The binder covers a largely helical surface of an acyl carrier protein from Streptomyces, where exposed hydrophobic side chains lie among glutamates and aspartates. It is an 85-residue minibinder, and all three of its helices contribute to the interface.

The target sequence is: MGSQIVEEFTEAWLKDLLQSHFQIDPTKMEGAVRFSDLELDSIAVMELIVVIEEQTGIDVQESLLEKMNLDTTLAEAVAAVDQVLRMAGAATKNDA

The starting binder sequence is: SLSPRARRRIGRLSIPELKMYIASFEGNRKELKAEVAELEREYAATGSEEVKAKIERKKHSIALITEAIALNKEKLAELKAEAGQ

Predicted starting complex, target first:
Amino acid sequence: MGSQIVEEFTEAWLKDLLQSHFQIDPTKMEGAVRFSDLELDSIAVMELIVVIEEQTGIDVQESLLEKMNLDTTLAEAVAAVDQVLRMAGAATKNDA
Amino acid sequence: SLSPRARRRIGRLSIPELKMYIASFEGNRKELKAEVAELEREYAATGSEEVKAKIERKKHSIALITEAIALNKEKLAELKAEAGQ
Repeated sequence: MGSQIVEEFTEAWLKDLLQSHFQIDPTKMEGAVRFSDLELDSIAVMELIVVIEEQTGIDVQESLLEKMNLDTTLAEAVAAVDQVLRMAGAATKNDA
Repeated sequence: SLSPRARRRIGRLSIPELKMYIASFEGNRKELKAEVAELEREYAATGSEEVKAKIERKKHSIALITEAIALNKEKLAELKAEAGQ
């Protein structure tokens, strides 16, 4: 019953999540779309953060919360989450 | 009403996180109320069903955000009381 760890957080993954959990039309998710452009509110963004925590195993902190708001584009959200995952991976992963 | 997932997240928030969310939710609610007022004027002028649907969705968001603000403030007060002991 352990968490599933996403090794790379992608825009495709985020769009699939928005479609499945929030029923967002995938055609509305092209280009520099912000969460507010998808008619999401701040509650929906908070719920999205919880799903991200569940899927990635990261502990979302103040720094990520500041970057995950209604004015954030989908690409910016992906970059922010991916950066946190990379830092967590760097802390525990020993690549040659 | 707020989902179980949202309620659990609020229950795990630290004092700084609660303060951040309260400010964010209050700002979003203020913006949504202004947007609803503008959309209501547009609906009165056009009768557009698309505009009416937007109004209804935004009013629902306002209700959920209002509940979330109350829950965040309640949790914040709880944690501050625990820290003062």

All structures and changes in binding described here come from computation, and none from measurement. Each variant is made from, and compared with, the best design so far, termed the template.

With N28T and R57L, engagement with the target likely fades sharply. In the template, N28 on helix 2 hydrogen-bonds to the backbone and side chain of target S42 and rests against L70, while binder R57 on helix 3 forms a salt bridge with target E39. Threonine lacks the amide and leucine the charge. The variant cannot be placed reliably on the target, and the effects of the two mutations cannot be separated.

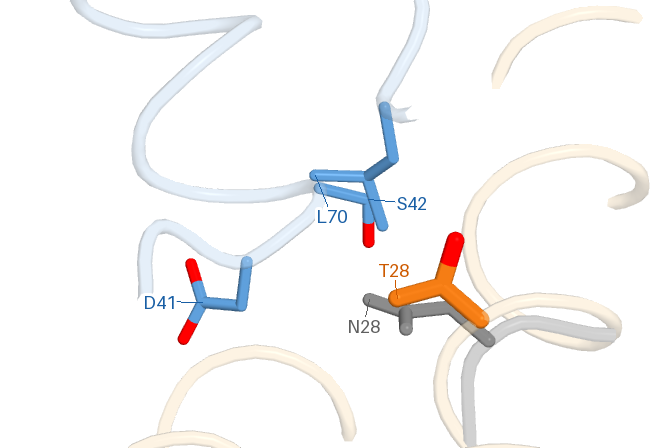
N28T overlaid on the template's pose, with the old side chain gray, the new one orange and target D41, S42 and L70 blue. Dashes in these pictures mark polar contacts in a single prediction; the description keeps to bonds found in a majority of the models.

The R9E variant is predicted to bind far worse. R9, on helix 1, lies against target M46, V50 and E53 and pairs with the E53 carboxylate. Glutamate probably turns that attraction into repulsion, although no dependable model of the complex emerges to show it.

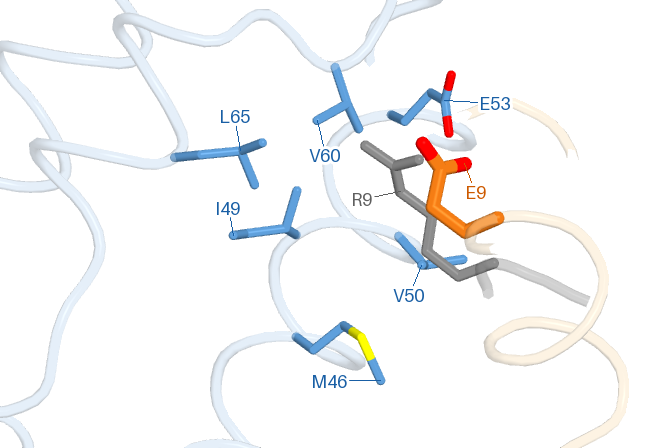
R9E with target M46, V50 and E53.

Predicted binding after R5K and K54N is much weaker than that of the template. R5 on helix 1 covers target V50 and V51 and forms a salt bridge with E54, whereas binder K54 on helix 3 only grazes target E39. The variant has no well-defined placement. Either the loss of arginine's reach or the removal of a positive charge near an acidic surface could be responsible.

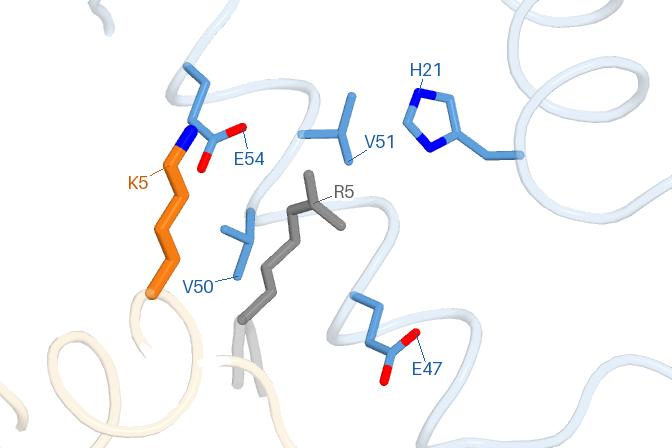
R5K overlaid on the template's pose, near target V50, V51 and E54.

After R5Y, modelled binding deteriorates severely. Tyrosine cannot keep the salt bridge to target E54, and its broad ring may fit poorly over V50 and V51. This remains conjecture, because the position of the binder is no longer predicted with confidence.

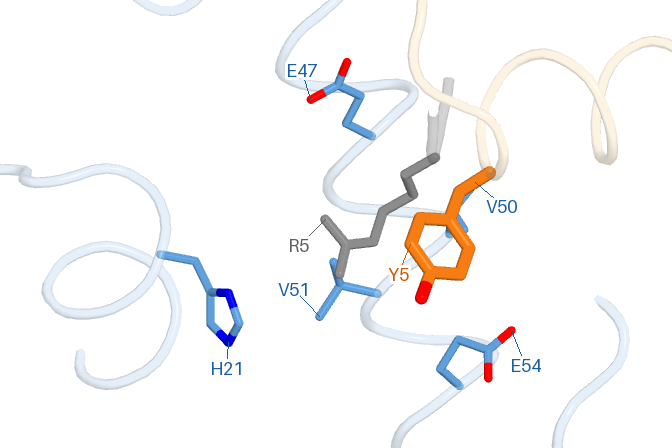
R5Y beside target V50, V51 and E54.

The R5I variant's affinity probably rises above that of the template. Isoleucine gives up target V51 and the salt bridge to E54, settling against E47 and V50, and binder R9 ceases to pack against target E53. A compact, branched hydrocarbon plausibly suits the exposed valine well enough to make the ion pair dispensable. R5I is carried forward into the template.

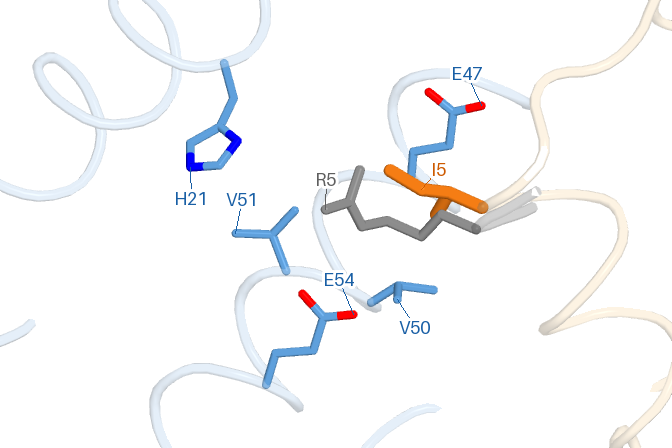
R5I with target E47, V50, V51 and E54.

When R9E is made on this new template, engagement likely fades drastically again. Here the arginine contacts target V50 and Q61 and forms salt bridges with both E53 and D59. Glutamate would face two like charges, which may be why no convincing complex is obtained.

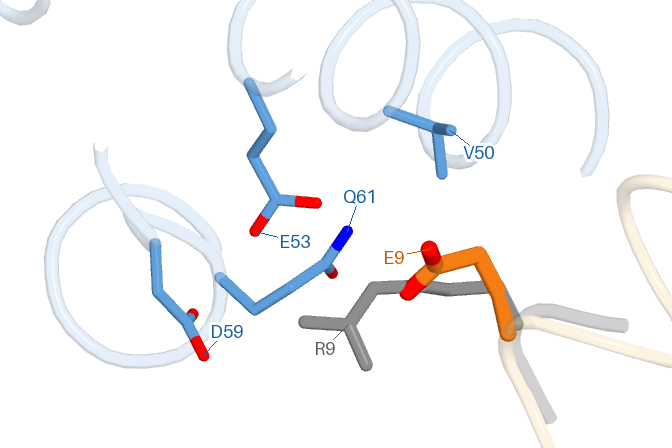
R9E overlaid on the template's pose, near target V50, E53, D59 and Q61.

For the I65W variant, the computed interface is far weaker. I65 on helix 3 sits against target I43, but the tryptophan is found in a different binding pose, touching target M46 and V50 and hydrogen-bonding to Q61. The indole is probably too large for the original site, and its new contacts reflect a displaced binder.

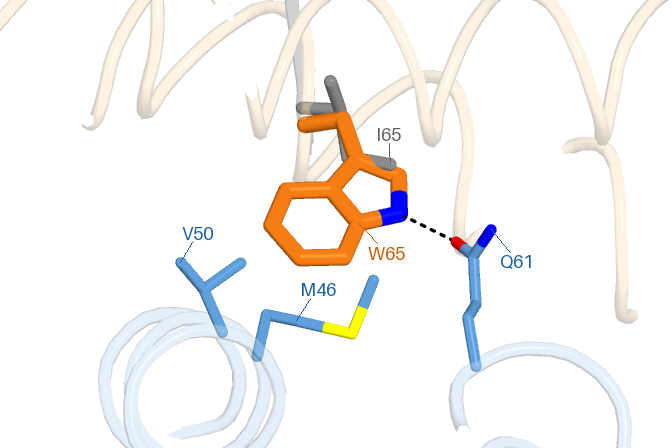
I65W with target M46, V50 and Q61, the template overlaid on the variant's pose.

Binding after Y21R is expected to be much worse than that of the template. Y21 on helix 2 lies against target M46, Q61 and L65 and hydrogen-bonds to Q61. With arginine, the binder repositions and the new side chain pairs with target E47. Even on an acidic target, a positive charge seems a poor exchange for a ring that covers hydrophobic surface.

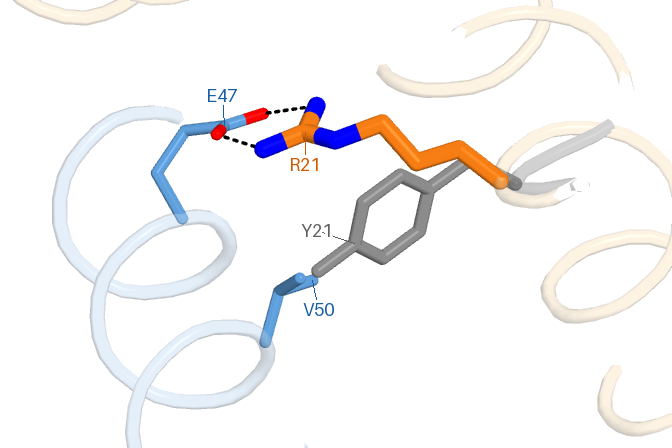
Y21R with target E47 and V50, the template overlaid on the variant's pose.

After N28L, predicted binding deteriorates greatly. The leucine side chain is close to asparagine in size but can make neither hydrogen bond to target S42. The binder adopts another pose, in which the leucine meets target Q61 and L65, suggesting that those polar bonds help to hold it in register.

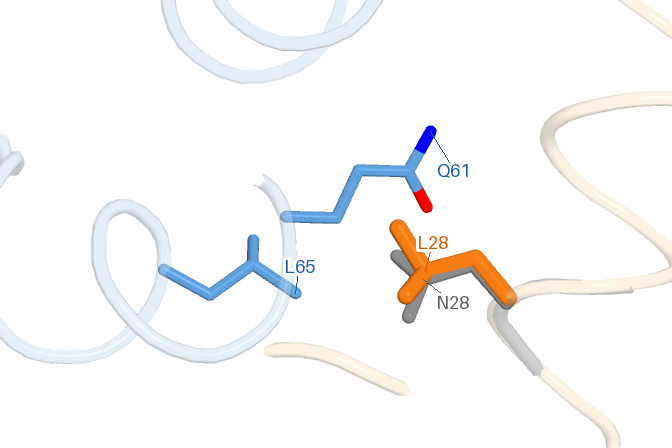
N28L with target Q61 and L65, the template overlaid on the variant's pose.

The N28S variant's affinity probably sinks far below that of the template. Serine can form hydrogen bonds, yet the variant finds no reliable placement. Polarity alone thus appears insufficient: asparagine is longer and carries separate donor and acceptor groups, which may let it engage both the backbone and the side chain of target S42.

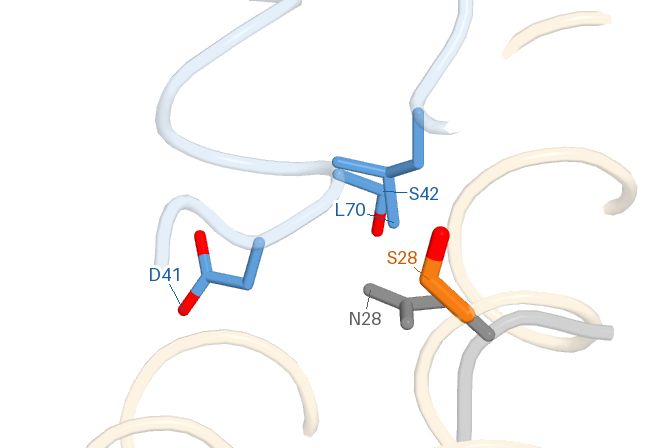
N28S overlaid on the template's pose, near target D41, S42 and L70.

With A6I and P16K, engagement with the target likely intensifies. A6 on helix 1 only brushes target I43, M46 and E47, whereas isoleucine reaches far enough to pack against M46 and E47. P16 on helix 2 has no consistent partner, while lysine lies along target E62 and forms a salt bridge with it. Elsewhere, binder L13 gains contact with target Q61, and binder S3 loses its hydrogen bond to target E47. Fuller packing, the new ion pair or both may account for the gain. Both mutations join R5I in the template.

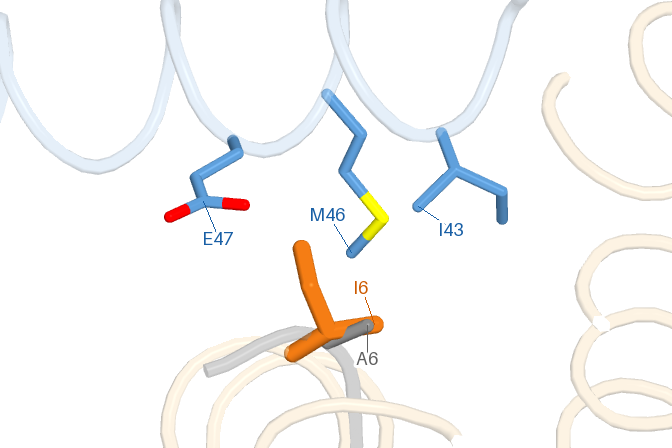
A6I with target I43, M46 and E47.

The variant carrying R9E and S24M is predicted to bind about as well as the template, which is retained. Like the arginine, E9 touches target M46 and V50, and it hydrogen-bonds to Q61, but it loses the salt bridges to E53 and D59 and puts a like charge near E53. On helix 2, S24 scarcely reaches target S42, whereas methionine packs against S42 and V45. That added packing may offset the charge reversal, although neither mutation is tested alone on this template.

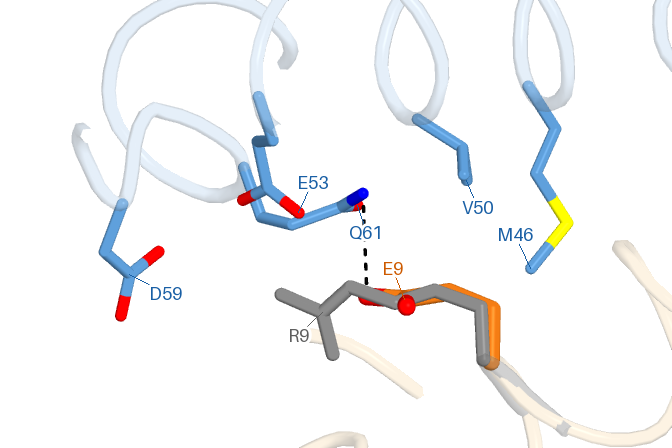
R9E with target M46, V50, E53, D59 and Q61.

Computed binding after R9E and L64F is far poorer than that of the template. The pose changes, with E9 close to the negative charges of target E53 and D59. L64 on helix 3 makes only glancing contact with target I43, while the phenylalanine lies on M46 and E47. Repulsion, the bulkier ring or both could drive the rearrangement.

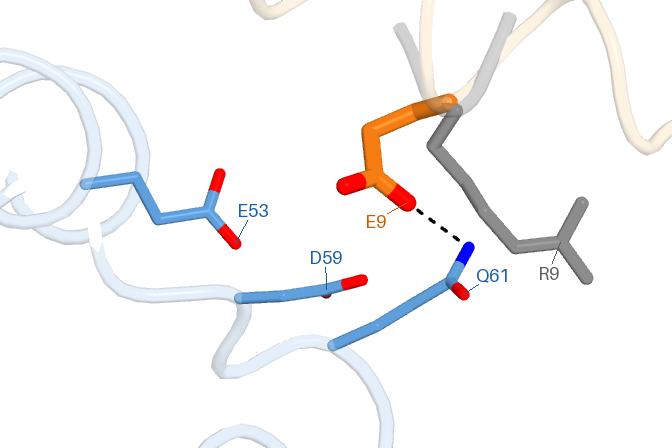
R9E with target E53, D59 and Q61, the template overlaid on the variant's pose.

After I10A and Y21A, modelled binding deteriorates steeply. I10 on helix 1 and Y21 on helix 2 both cover target M46, and the tyrosine also engages target Q61 and L65. Two alanines would leave much of this patch uncovered, which is consistent with the lack of a credible complex, though the share of each is unknown.

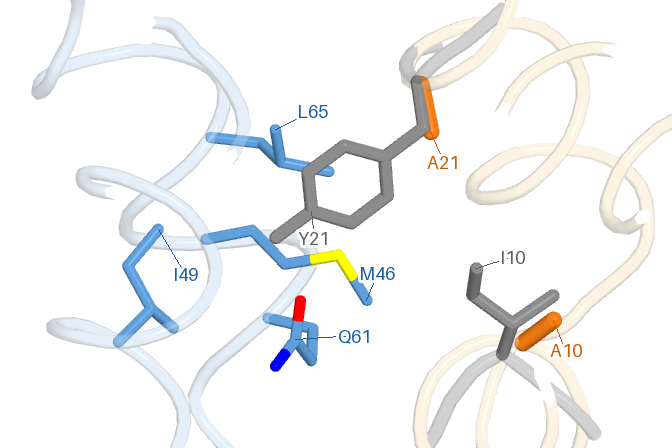
I10A and Y21A overlaid on the template's pose, near target M46, I49, Q61 and L65.

The F25Y variant's affinity probably falls below that of the template. At this helix 2 position both rings pack against target S42 and I43, and the added hydroxyl gains no hydrogen bond to the target. Binder I5 also loses its contact with target V50. An unsatisfied hydroxyl may be costly, but the local contacts offer no clear explanation.

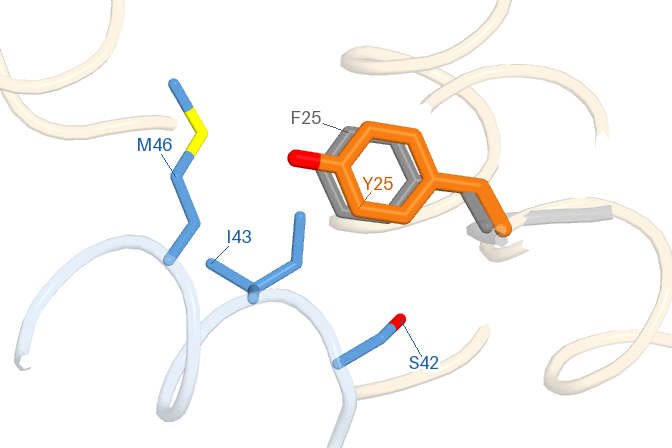
F25Y with target S42, I43 and M46.

With R9P and E17R, engagement likely fades dramatically. E17 on helix 2 contacts target Q61 and E62 and sits near the like charges of D59 and E62, so arginine is chemically reasonable there. Proline, however, removes both salt bridges of binder R9 and may distort helix 1. No trustworthy pose results, and any benefit of E17R cannot be judged.

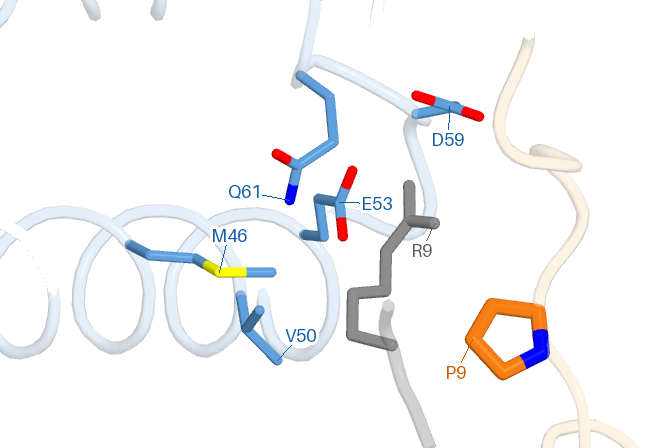
R9P overlaid on the template's pose, near target V50, E53 and D59.

For the variant with R57N and S61Y, the interface is predicted to be weaker. Asparagine loses the salt bridge to target E39 and finds no lasting contact in its place. Tyrosine still touches target D41 but lacks the hydrogen bond made by serine. Helix 3 thus gives up two polar links to an acidic loop, either of which may matter.

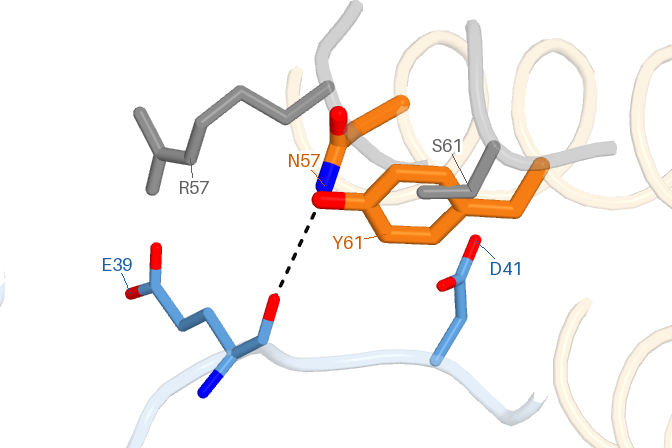
R57N and S61Y with target E39 and D41.

Expected binding after R9Y and L13V is far below that of the template. Tyrosine keeps the contacts with target M46, V50 and Q61 and adds a hydrogen bond to Q61, but forfeits the salt bridges to E53 and D59. In the binder's loop, the shorter V13 hardly reaches target Q61, against which leucine rests. Binder I10 also loses target M46, while binder F25 and A68 gain target M46 and I43, respectively. The new contacts apparently fail to repay the lost ion pairs and packing.

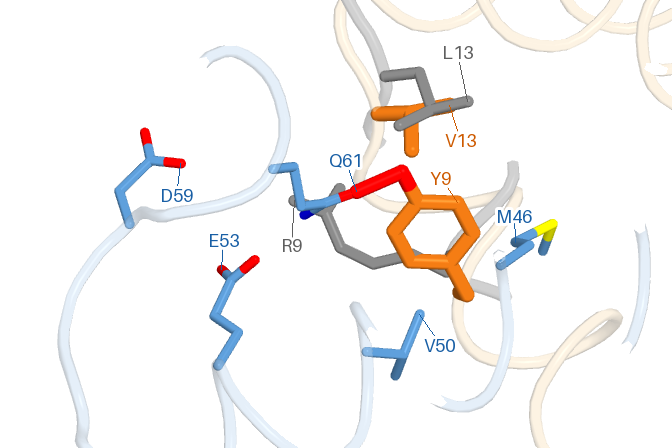
R9Y and L13V with target M46, V50, E53, D59 and Q61.

After the reversion I5R, predicted binding remains comparable, and the template is kept. Isoleucine here touches only target V50, whereas arginine spans E47, V50 and V51 and forms salt bridges with E47 and E54. Exposed ion pairs often yield little once desolvation and lost flexibility are paid for. The earlier advantage of isoleucine seems to depend on context, since it is not evident alongside A6I and P16K.

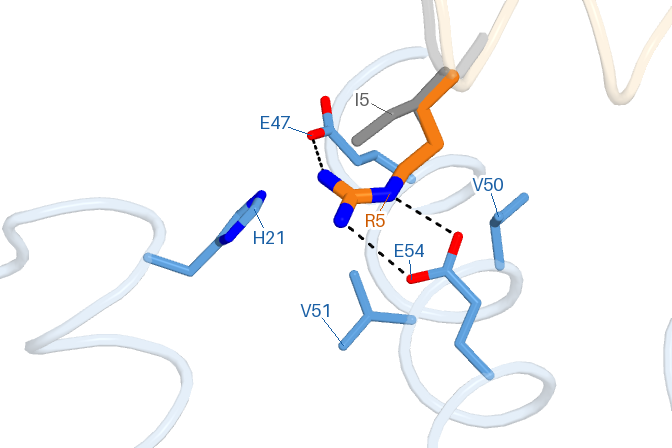
I5R with target E47, V50, V51 and E54.

The best design overall carries R5I, A6I and P16K. Its interface is modelled with confidence, and it is predicted to bind far better than the starting binder.

Its sequence is: SLSPIIRRRIGRLSIKELKMYIASFEGNRKELKAEVAELEREYAATGSEEVKAKIERKKHSIALITEAIALNKEKLAELKAEAGQ

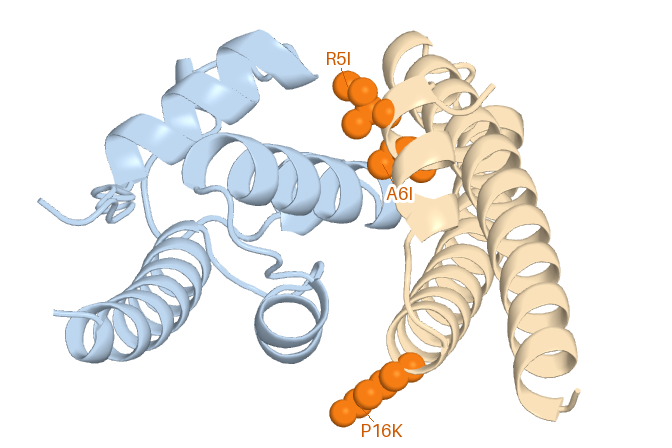
The final complex, with the target pale blue, the binder pale orange and the side chains of R5I, A6I and P16K as orange spheres.

Taken together, the predictions favor a binder that covers target I43, M46, V50 and L65 with closely fitting, mainly nonpolar side chains. In this design these include isoleucines at binder positions 5, 6, 10 and 65, tyrosine at 21 and phenylalanine at 25, with arginine an equal option at 5 in the final background. Around this patch, they favor asparagine at binder position 28 for its two hydrogen bonds to target S42, and partners for the acidic rim: binder R9 for target E53 and D59, K16 for target E62, R57 for target E39 and S61 for target D41. The evidence for positions 6, 10, 16, 57 and 61 comes only from paired mutations and is correspondingly less certain.

The predictions disfavor tyrosine at binder positions 5 and 25, tryptophan at 65, arginine at 21 and every tested replacement of N28. They also weigh against giving up the positive charge at position 9, a loss tolerated only in the variant that also carries S24M.